Side-chain swaps in a minibinder against a Paracoccaceae host attachment protein

The target is a host attachment protein from Paracoccaceae, possibly a single domain of it: MRLPNKAGVIVADGEKYLVLRNHGEGFRIDLRVEETRSEPNPSHSAELGSDRPGRFPRPASSARETVEETDWKRLAKEVFATSLAEHVNRAVKGGDFKKLVIVADARTLGVLRSRFDDRARSAILHEIEGDYTRHTLPDITTMLNRAE

The starting design is a 93-residue minibinder: GPRVRMSREEFAALVPAEEIEEAYRNLRALRGPARRDPALRAEYETLRRLVRFLDYKRRRYRGGELTRQPRTVLRAAMEQIRRSNARFRALLQ

Folding the sequences together gives this model.
């Protein structure tokens, strides 16, 4: 795709986002990191949801996995994405970005779309579905070049 | 990460009933307007999900150990609720 010089590229999922800036012009994309943010991870033992407040996981279960998935994790992701949308709204209003590309997984993108104000919506050139938060800048650049 | 003990009282201080009750009043008052305005509906639905989740958790929290992440999530969610409450108070005046 063609990107204006100084266009922002926001790469996000429900736990992390990168704010990238294009230092190139047109088809010569040159992305550099301006900001990175990660949310604090909910504890796996924080499956303190319904019936296990402050308790250890059940013992002796095979593959009692300690990873994600809880009401807390879903809440954290929604709060994180809402905060990102508000950050983008403020940044556009403040003149930090005139044009933007948003790259996020489907769930995060849904929250962002619902919370962008009219100024932010007008600044967005493209919304691209995909979780690229763990990709390198060259990988993201390749994806952007292919996306148009 | 490290676990942190949190009493019922500490949880209640992080999730004040007053803010939750105000959010319910705002949601009731804005249900009709939110059906007619997509931008307001988006904030209304976000507030509704946050408030119902936190109200459910605060009513069932018996104390115990939490990792640091739930405390941080509670603060962030309550900050969003407070901001929505302030905006909705202004709209309803």

All structures and binding effects here are computed predictions, and none has been measured.

The binder lays its third and fourth helices against a mostly helical face of the target. In the middle, binder Phe11, Leu50, Phe53, Val73 and Leu74 gather around target Trp72 and Leu75. Binder Arg49, Lys57 and Arg83 form salt bridges with target Glu78, Asp71 and Glu86, respectively, and binder Gln80 hydrogen-bonds to the backbone of target Val79. Toward the edges, binder Ala42 rests on target Ser114 and binder Gln69 on target Asn41. Each round is compared with the reference, meaning the best design so far.

The first round swaps binder Leu50 to Phe, and predicted affinity increases relative to the starting design. The leucine, on the third helix, touches only target Leu75, while the ring also reaches Glu78 and Val79, probably covering this largely nonpolar patch more fully. The pose shifts, bringing binder Pro70 onto target Trp72 and costing binder Gln80 its packing against target Val79. Phe50 is carried forward.

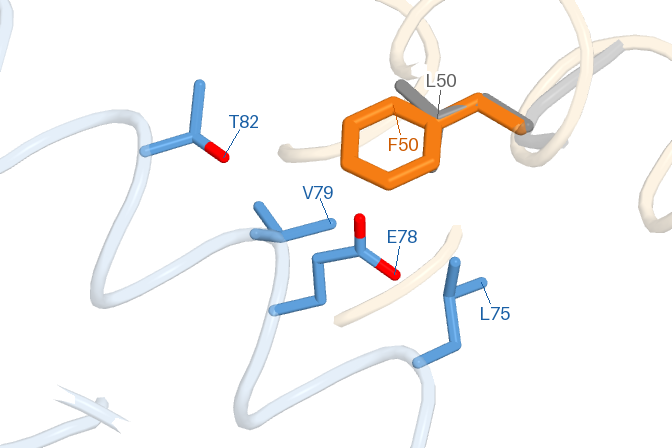
Binder Leu50 to Phe beside target Leu75, Glu78, Val79 and Thr82, with the old side chain gray, the new one orange and target residues blue. The close-ups each come from a single predicted structure, whose polar contacts are dashed; the text counts only contacts that most of the models share.

For binder Gln69 to Phe, we'd expect binding on par with the reference's. This fourth-helix position leaves target Asn41 and, in a shifted pose, lies against Pro42, Leu48, Trp72, Lys73 and Ala76. The broader contact brings no predicted gain, perhaps because it only offsets what the polar glutamine offers. Gln69 stays.

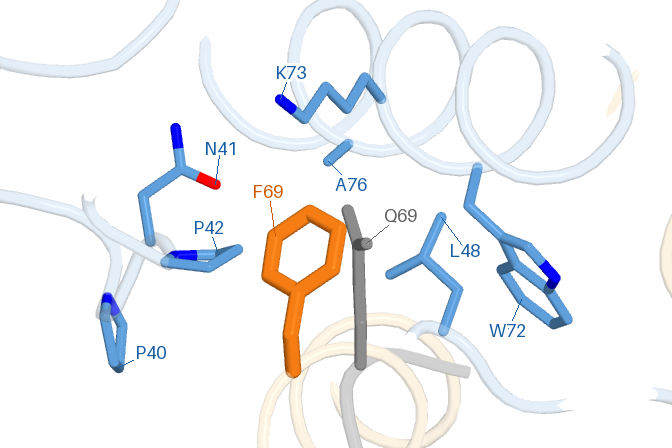
Binder Gln69 to Phe among target residues including Asn41, Pro42, Leu48 and Trp72.

Binder Pro2 to Ile is likely neutral for binding. The position is in the N-terminal loop, and neither side chain keeps a lasting contact with the target, so the added hydrophobic surface has no apparent partner. The reference is unchanged.

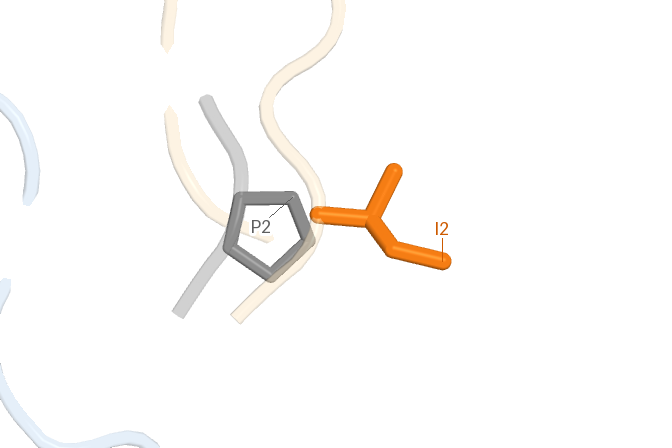
Binder Pro2 to Ile, with no target residue near enough to draw.

Binder Pro2 to Val gives a variant modelled as neither stronger nor weaker than the reference. Valine also finds no consistent hold on the target, which suggests this side chain contributes little to the interface. Pro2 stays.

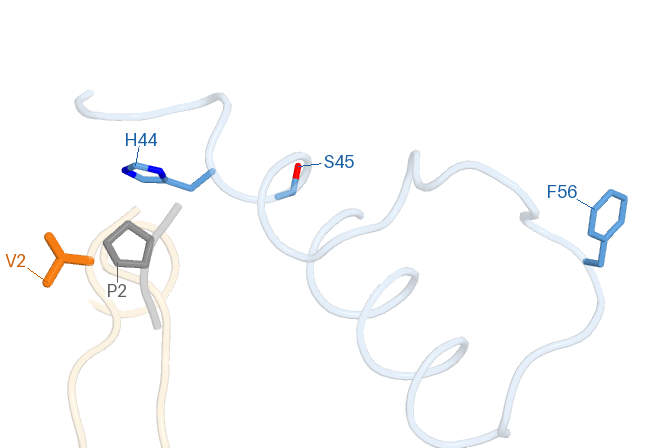
Binder Pro2 to Val, with target His44, Ser45 and Phe56.

With binder Phe53 swapped to Leu, predicted affinity decreases. On the third helix, the phenylalanine spans target Asp71, Trp72 and Leu75, and leucine keeps Asp71 and Leu75 but misses the tryptophan. The pose shifts, with binder Tyr61 and Leu66 meeting target Asp51 and binder Arg62 meeting target Pro53. Meanwhile binder Pro70 leaves target Trp72, and the hydrogen bonds from binder Thr46 to target Arg115 and from binder Gln80 to target Val79 disappear. The new peripheral contacts seem a poor exchange for aromatic packing at the centre, and Phe53 stays.

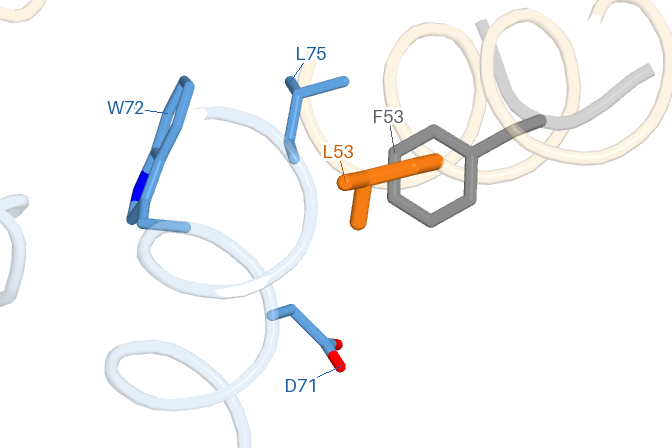
Binder Phe53 to Leu beside target Asp71, Trp72 and Leu75.

For binder Ala42 to Asp, we'd expect binding far weaker than the reference's. The alanine, on the third helix, sits against target Ser114, and with aspartate no reliable bound arrangement emerges. A carboxylate may be costly to strip of water in so close a spot, even with target Arg115 nearby, but there are no contacts to check that against. The swap is dropped.

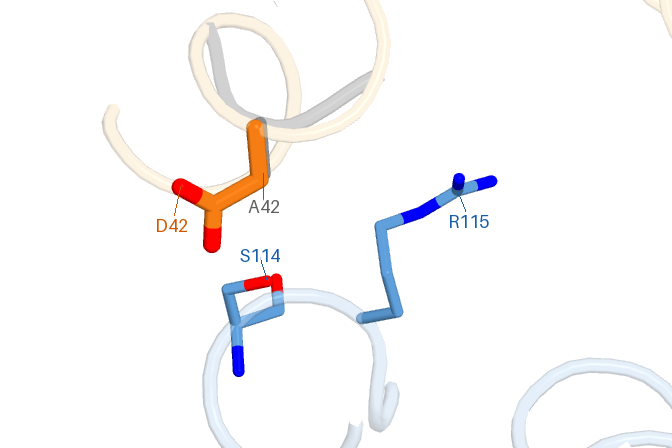
Binder Ala42 to Asp, overlaid on the reference pose near target Ser114 and Arg115.

Binder Phe53 to Tyr is likely very detrimental to binding. The variant cannot be placed on the target with confidence, although it adds only a hydroxyl to the ring that contacts target Asp71, Trp72 and Leu75. Plausibly that hydroxyl lacks room or a hydrogen-bond partner. Taken with the leucine result, this suggests a site fitted closely to phenylalanine, which stays.

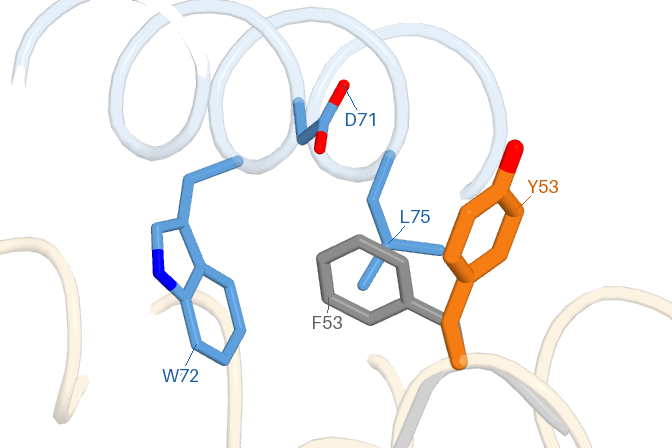
Binder Phe53 to Tyr, overlaid on the reference pose near target Asp71, Trp72 and Leu75.

The next variant combines binder Phe50 to Arg, Val73 to Thr and Ala76 to Gly, and it is predicted to be the weaker binder. Arg50 keeps target Leu75 but gives up Glu78 and Val79, forming no salt bridge despite the nearby acid. On the fourth helix, Thr73 retains valine's contacts with target Trp72, Leu75 and Ala76, and Gly76 only grazes target Val79, as alanine does. The pose shifts and binder Thr46 loses its hydrogen bond to target Arg115. Losing the ring, adding polarity at the centre and loosening a helix with glycine could each contribute. None is kept.

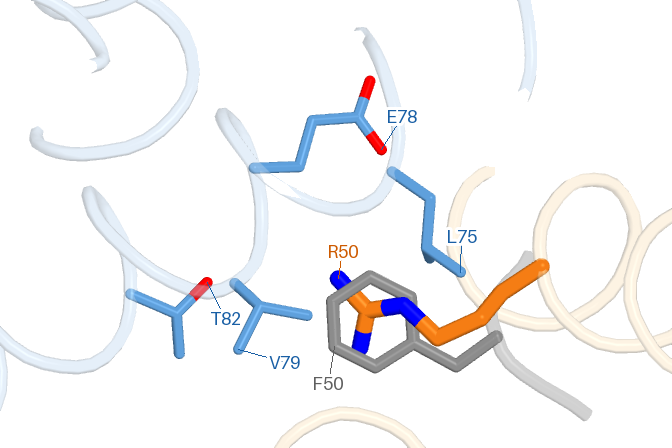
Binder Phe50 to Arg beside target Leu75, Glu78, Val79 and Thr82.

With binder Arg49 swapped to Ile, predicted affinity decreases sharply. The arginine reaches from the third helix to pair with target Glu78, and the isoleucine variant yields no trustworthy pose. A short, uncharged side chain cannot replace that salt bridge, which may help anchor the binder. Arg49 stays.

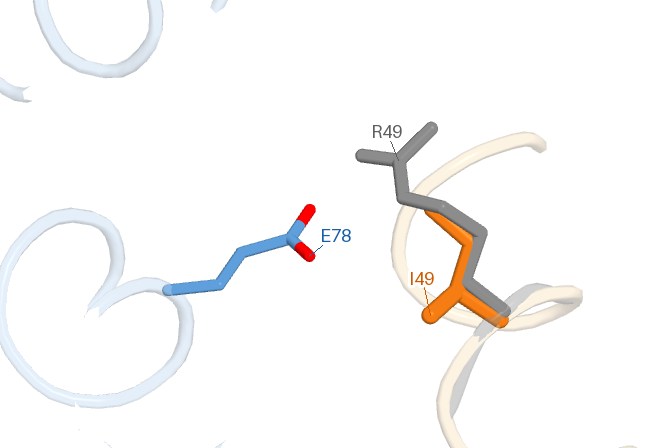
Binder Arg49 to Ile, overlaid on the reference pose near target Glu78.

For binder Lys57 to Arg, Pro70 to Lys and Ala76 to Thr together, we'd expect binding stronger than the reference's. In the reference, Lys57 on the third helix and Pro70 on the fourth simply lie against target Trp72. Their replacements keep that contact and add salt bridges, Arg57 to target Glu68 and Lys70 to target Glu69. Long basic side chains suit such a spot, since their carbon stems can cover the ring while their tips reach the acids. Thr76 also settles against target Val79, which alanine only brushes. The pose shifts, and binder Thr46 loses its hydrogen bond to target Arg115. No single swap can take the credit, and all three enter the reference.

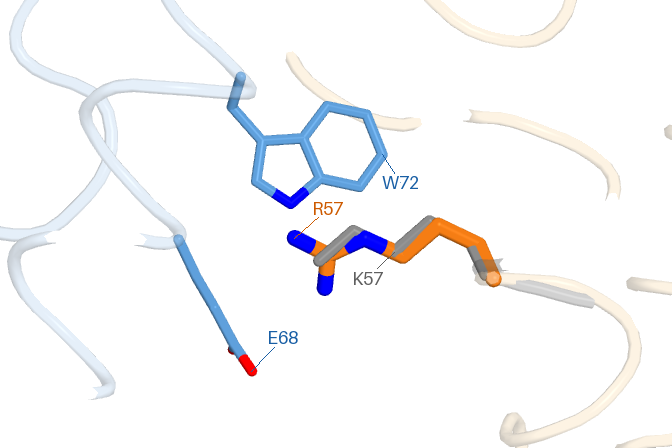
Binder Lys57 to Arg beside target Glu68 and Trp72.

Binder Ala42 to Gly is likely beneficial for binding. Where alanine presses on target Ser114, glycine only skims Ser114 and Arg115, and the neighbouring binder Glu43 now packs against target Arg115. Removing the methyl may let this part of the helix settle more comfortably, enough to outweigh glycine's usual cost in a helix. Gly42 is carried forward.

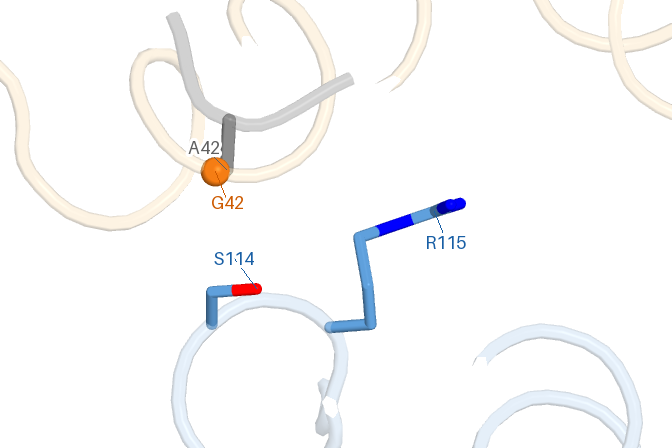
Binder Ala42 to Gly beside target Ser114 and Arg115.

The variant with binder Gly42 to Gln, Phe50 to Leu and Phe53 to Lys is modelled as the weaker binder. Gln42 gains firmer contact with target Ser114 and a hydrogen bond to Arg121, but Leu50 has only slight contact with target Leu75 and Val79. Lys53 keeps target Leu75 and pairs with Glu78 while abandoning Asp71 and Trp72. Elsewhere, binder Thr46 replaces Glu43 against target Arg115, and binder Arg57 gains target Leu75 but loses its salt bridge to Glu68. Earlier single swaps favor phenylalanine at both 50 and 53, so the new polar contacts probably fail to repay the lost rings. The reference stands.

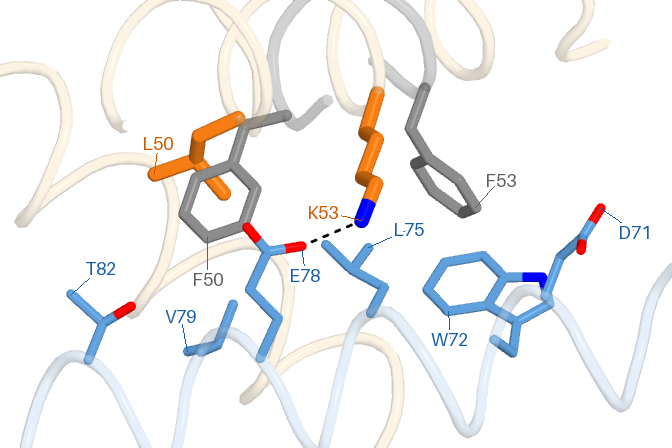
Binder Phe53 to Lys and Phe50 to Leu among target residues including Trp72, Leu75, Glu78 and Val79.

With binder Ala77 swapped to Pro, predicted affinity falls steeply. Proline makes closer contact with target Val79 than alanine does, but it lacks a backbone NH and probably distorts the fourth helix. Consistent with that, binder Gln80, one turn along, loses its hydrogen bond to target Val79 and its packing on Thr82. Binder Glu43 also leaves target Arg115. Ala77 stays.

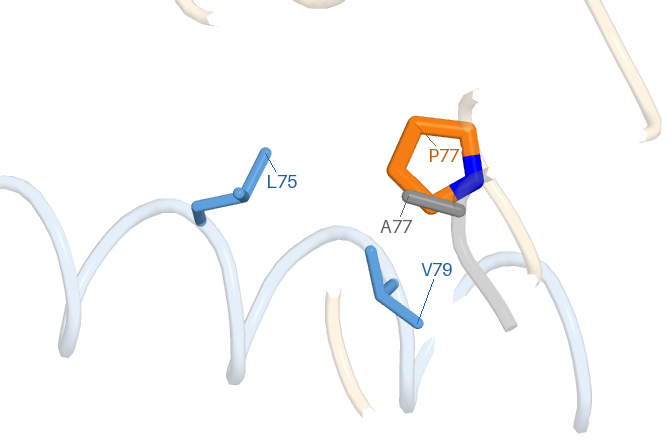
Binder Ala77 to Pro beside target Leu75 and Val79.

For binder Gly42 to Ala, Gln69 to Phe and Thr76 to Leu together, we'd expect binding weaker than the reference's. Ala42 just brushes target Ser114, Phe69 trades target Asn41 for Pro42, Trp72 and Ala76, and Leu76 sits on target Val79 as threonine does. Binder Thr72 picks up target Pro40, but binder Glu43 leaves target Arg115, binder Gln80 loses its hydrogen bond to target Val79, and binder Arg83 comes near the like-charged target Arg90. Undoing the glycine swap plausibly explains part of the decline, though the effects cannot be separated. None is kept.

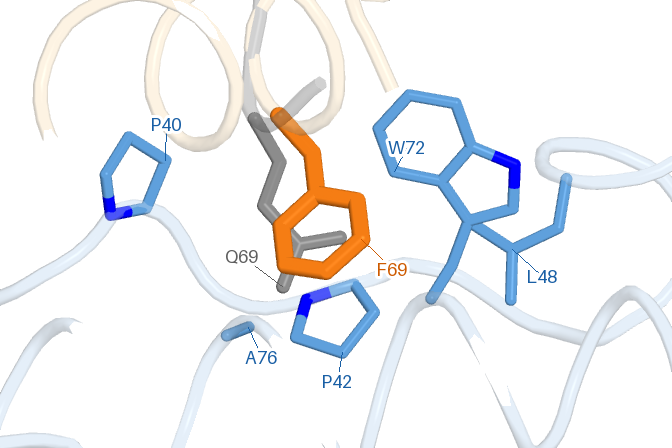
Binder Gln69 to Phe among target Pro40, Pro42, Leu48, Trp72 and Ala76.

Combining binder Gly42 to Asn, Phe50 to Ala and Leu74 to Tyr is likely detrimental to binding. Asn42 makes only glancing contact with target Gly110 and Ser114. Ala50 scarcely reaches target Leu75 and loses Glu78 and Val79, while Tyr74, on the fourth helix, keeps leucine's contact with target Trp72. In the shifted pose, binder Thr46 meets target Glu78 and binder Tyr56 hydrogen-bonds to target Glu68, but binder Arg57 slips off target Trp72 and binder Arg49 approaches the positive target Arg74. The gap left by Phe50 is a plausible cause, although it is not isolated here. The reference stands.

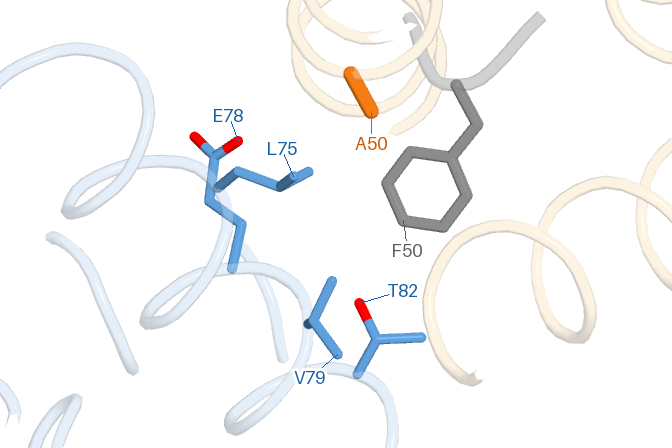
Binder Phe50 to Ala beside target Leu75, Glu78, Val79 and Thr82.

The best design overall carries Ala42 to Gly, Leu50 to Phe, Lys57 to Arg, Pro70 to Lys and Ala76 to Thr. It is predicted to bind far better than the starting design, with a confidently modelled interface.

Its sequence is: GPRVRMSREEFAALVPAEEIEEAYRNLRALRGPARRDPALRGEYETLRRFVRFLDYRRRRYRGGELTRQKRTVLRTAMEQIRRSNARFRALLQ

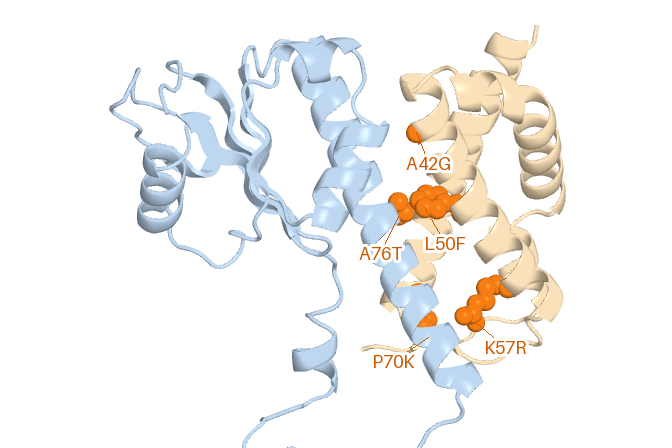
The final complex, with the target pale blue, the binder pale orange and the side chains that differ from the start as orange spheres.

The predictions favor a binder that covers target Trp72, Leu75 and Val79 with well-fitted nonpolar side chains. Phenylalanine is preferred at binder positions 50 and 53, with Val73 and Leu74 completing the patch. Around it, they favor long basic side chains facing the target's acids: binder Arg49 to Glu78, Arg57 to Glu68, Lys70 to Glu69 and Arg83 to Glu86. Arg49 has the most direct support, since Arg57 and Lys70 arrive together with Thr76 and Arg83 is never varied.

The models also favor glycine at binder position 42, opposite target Ser114 and Arg115, and an unbroken fourth helix that lets binder Gln80 hydrogen-bond to target Ser83 and the backbone of Val79. Extra hydrophobic bulk at binder positions 2 or 69 brings no predicted gain. The changes to avoid, by these predictions, are aspartate at 42, isoleucine in place of Arg49, leucine or tyrosine at 53, proline at 77 and, probably, anything that gives up the ring at 50.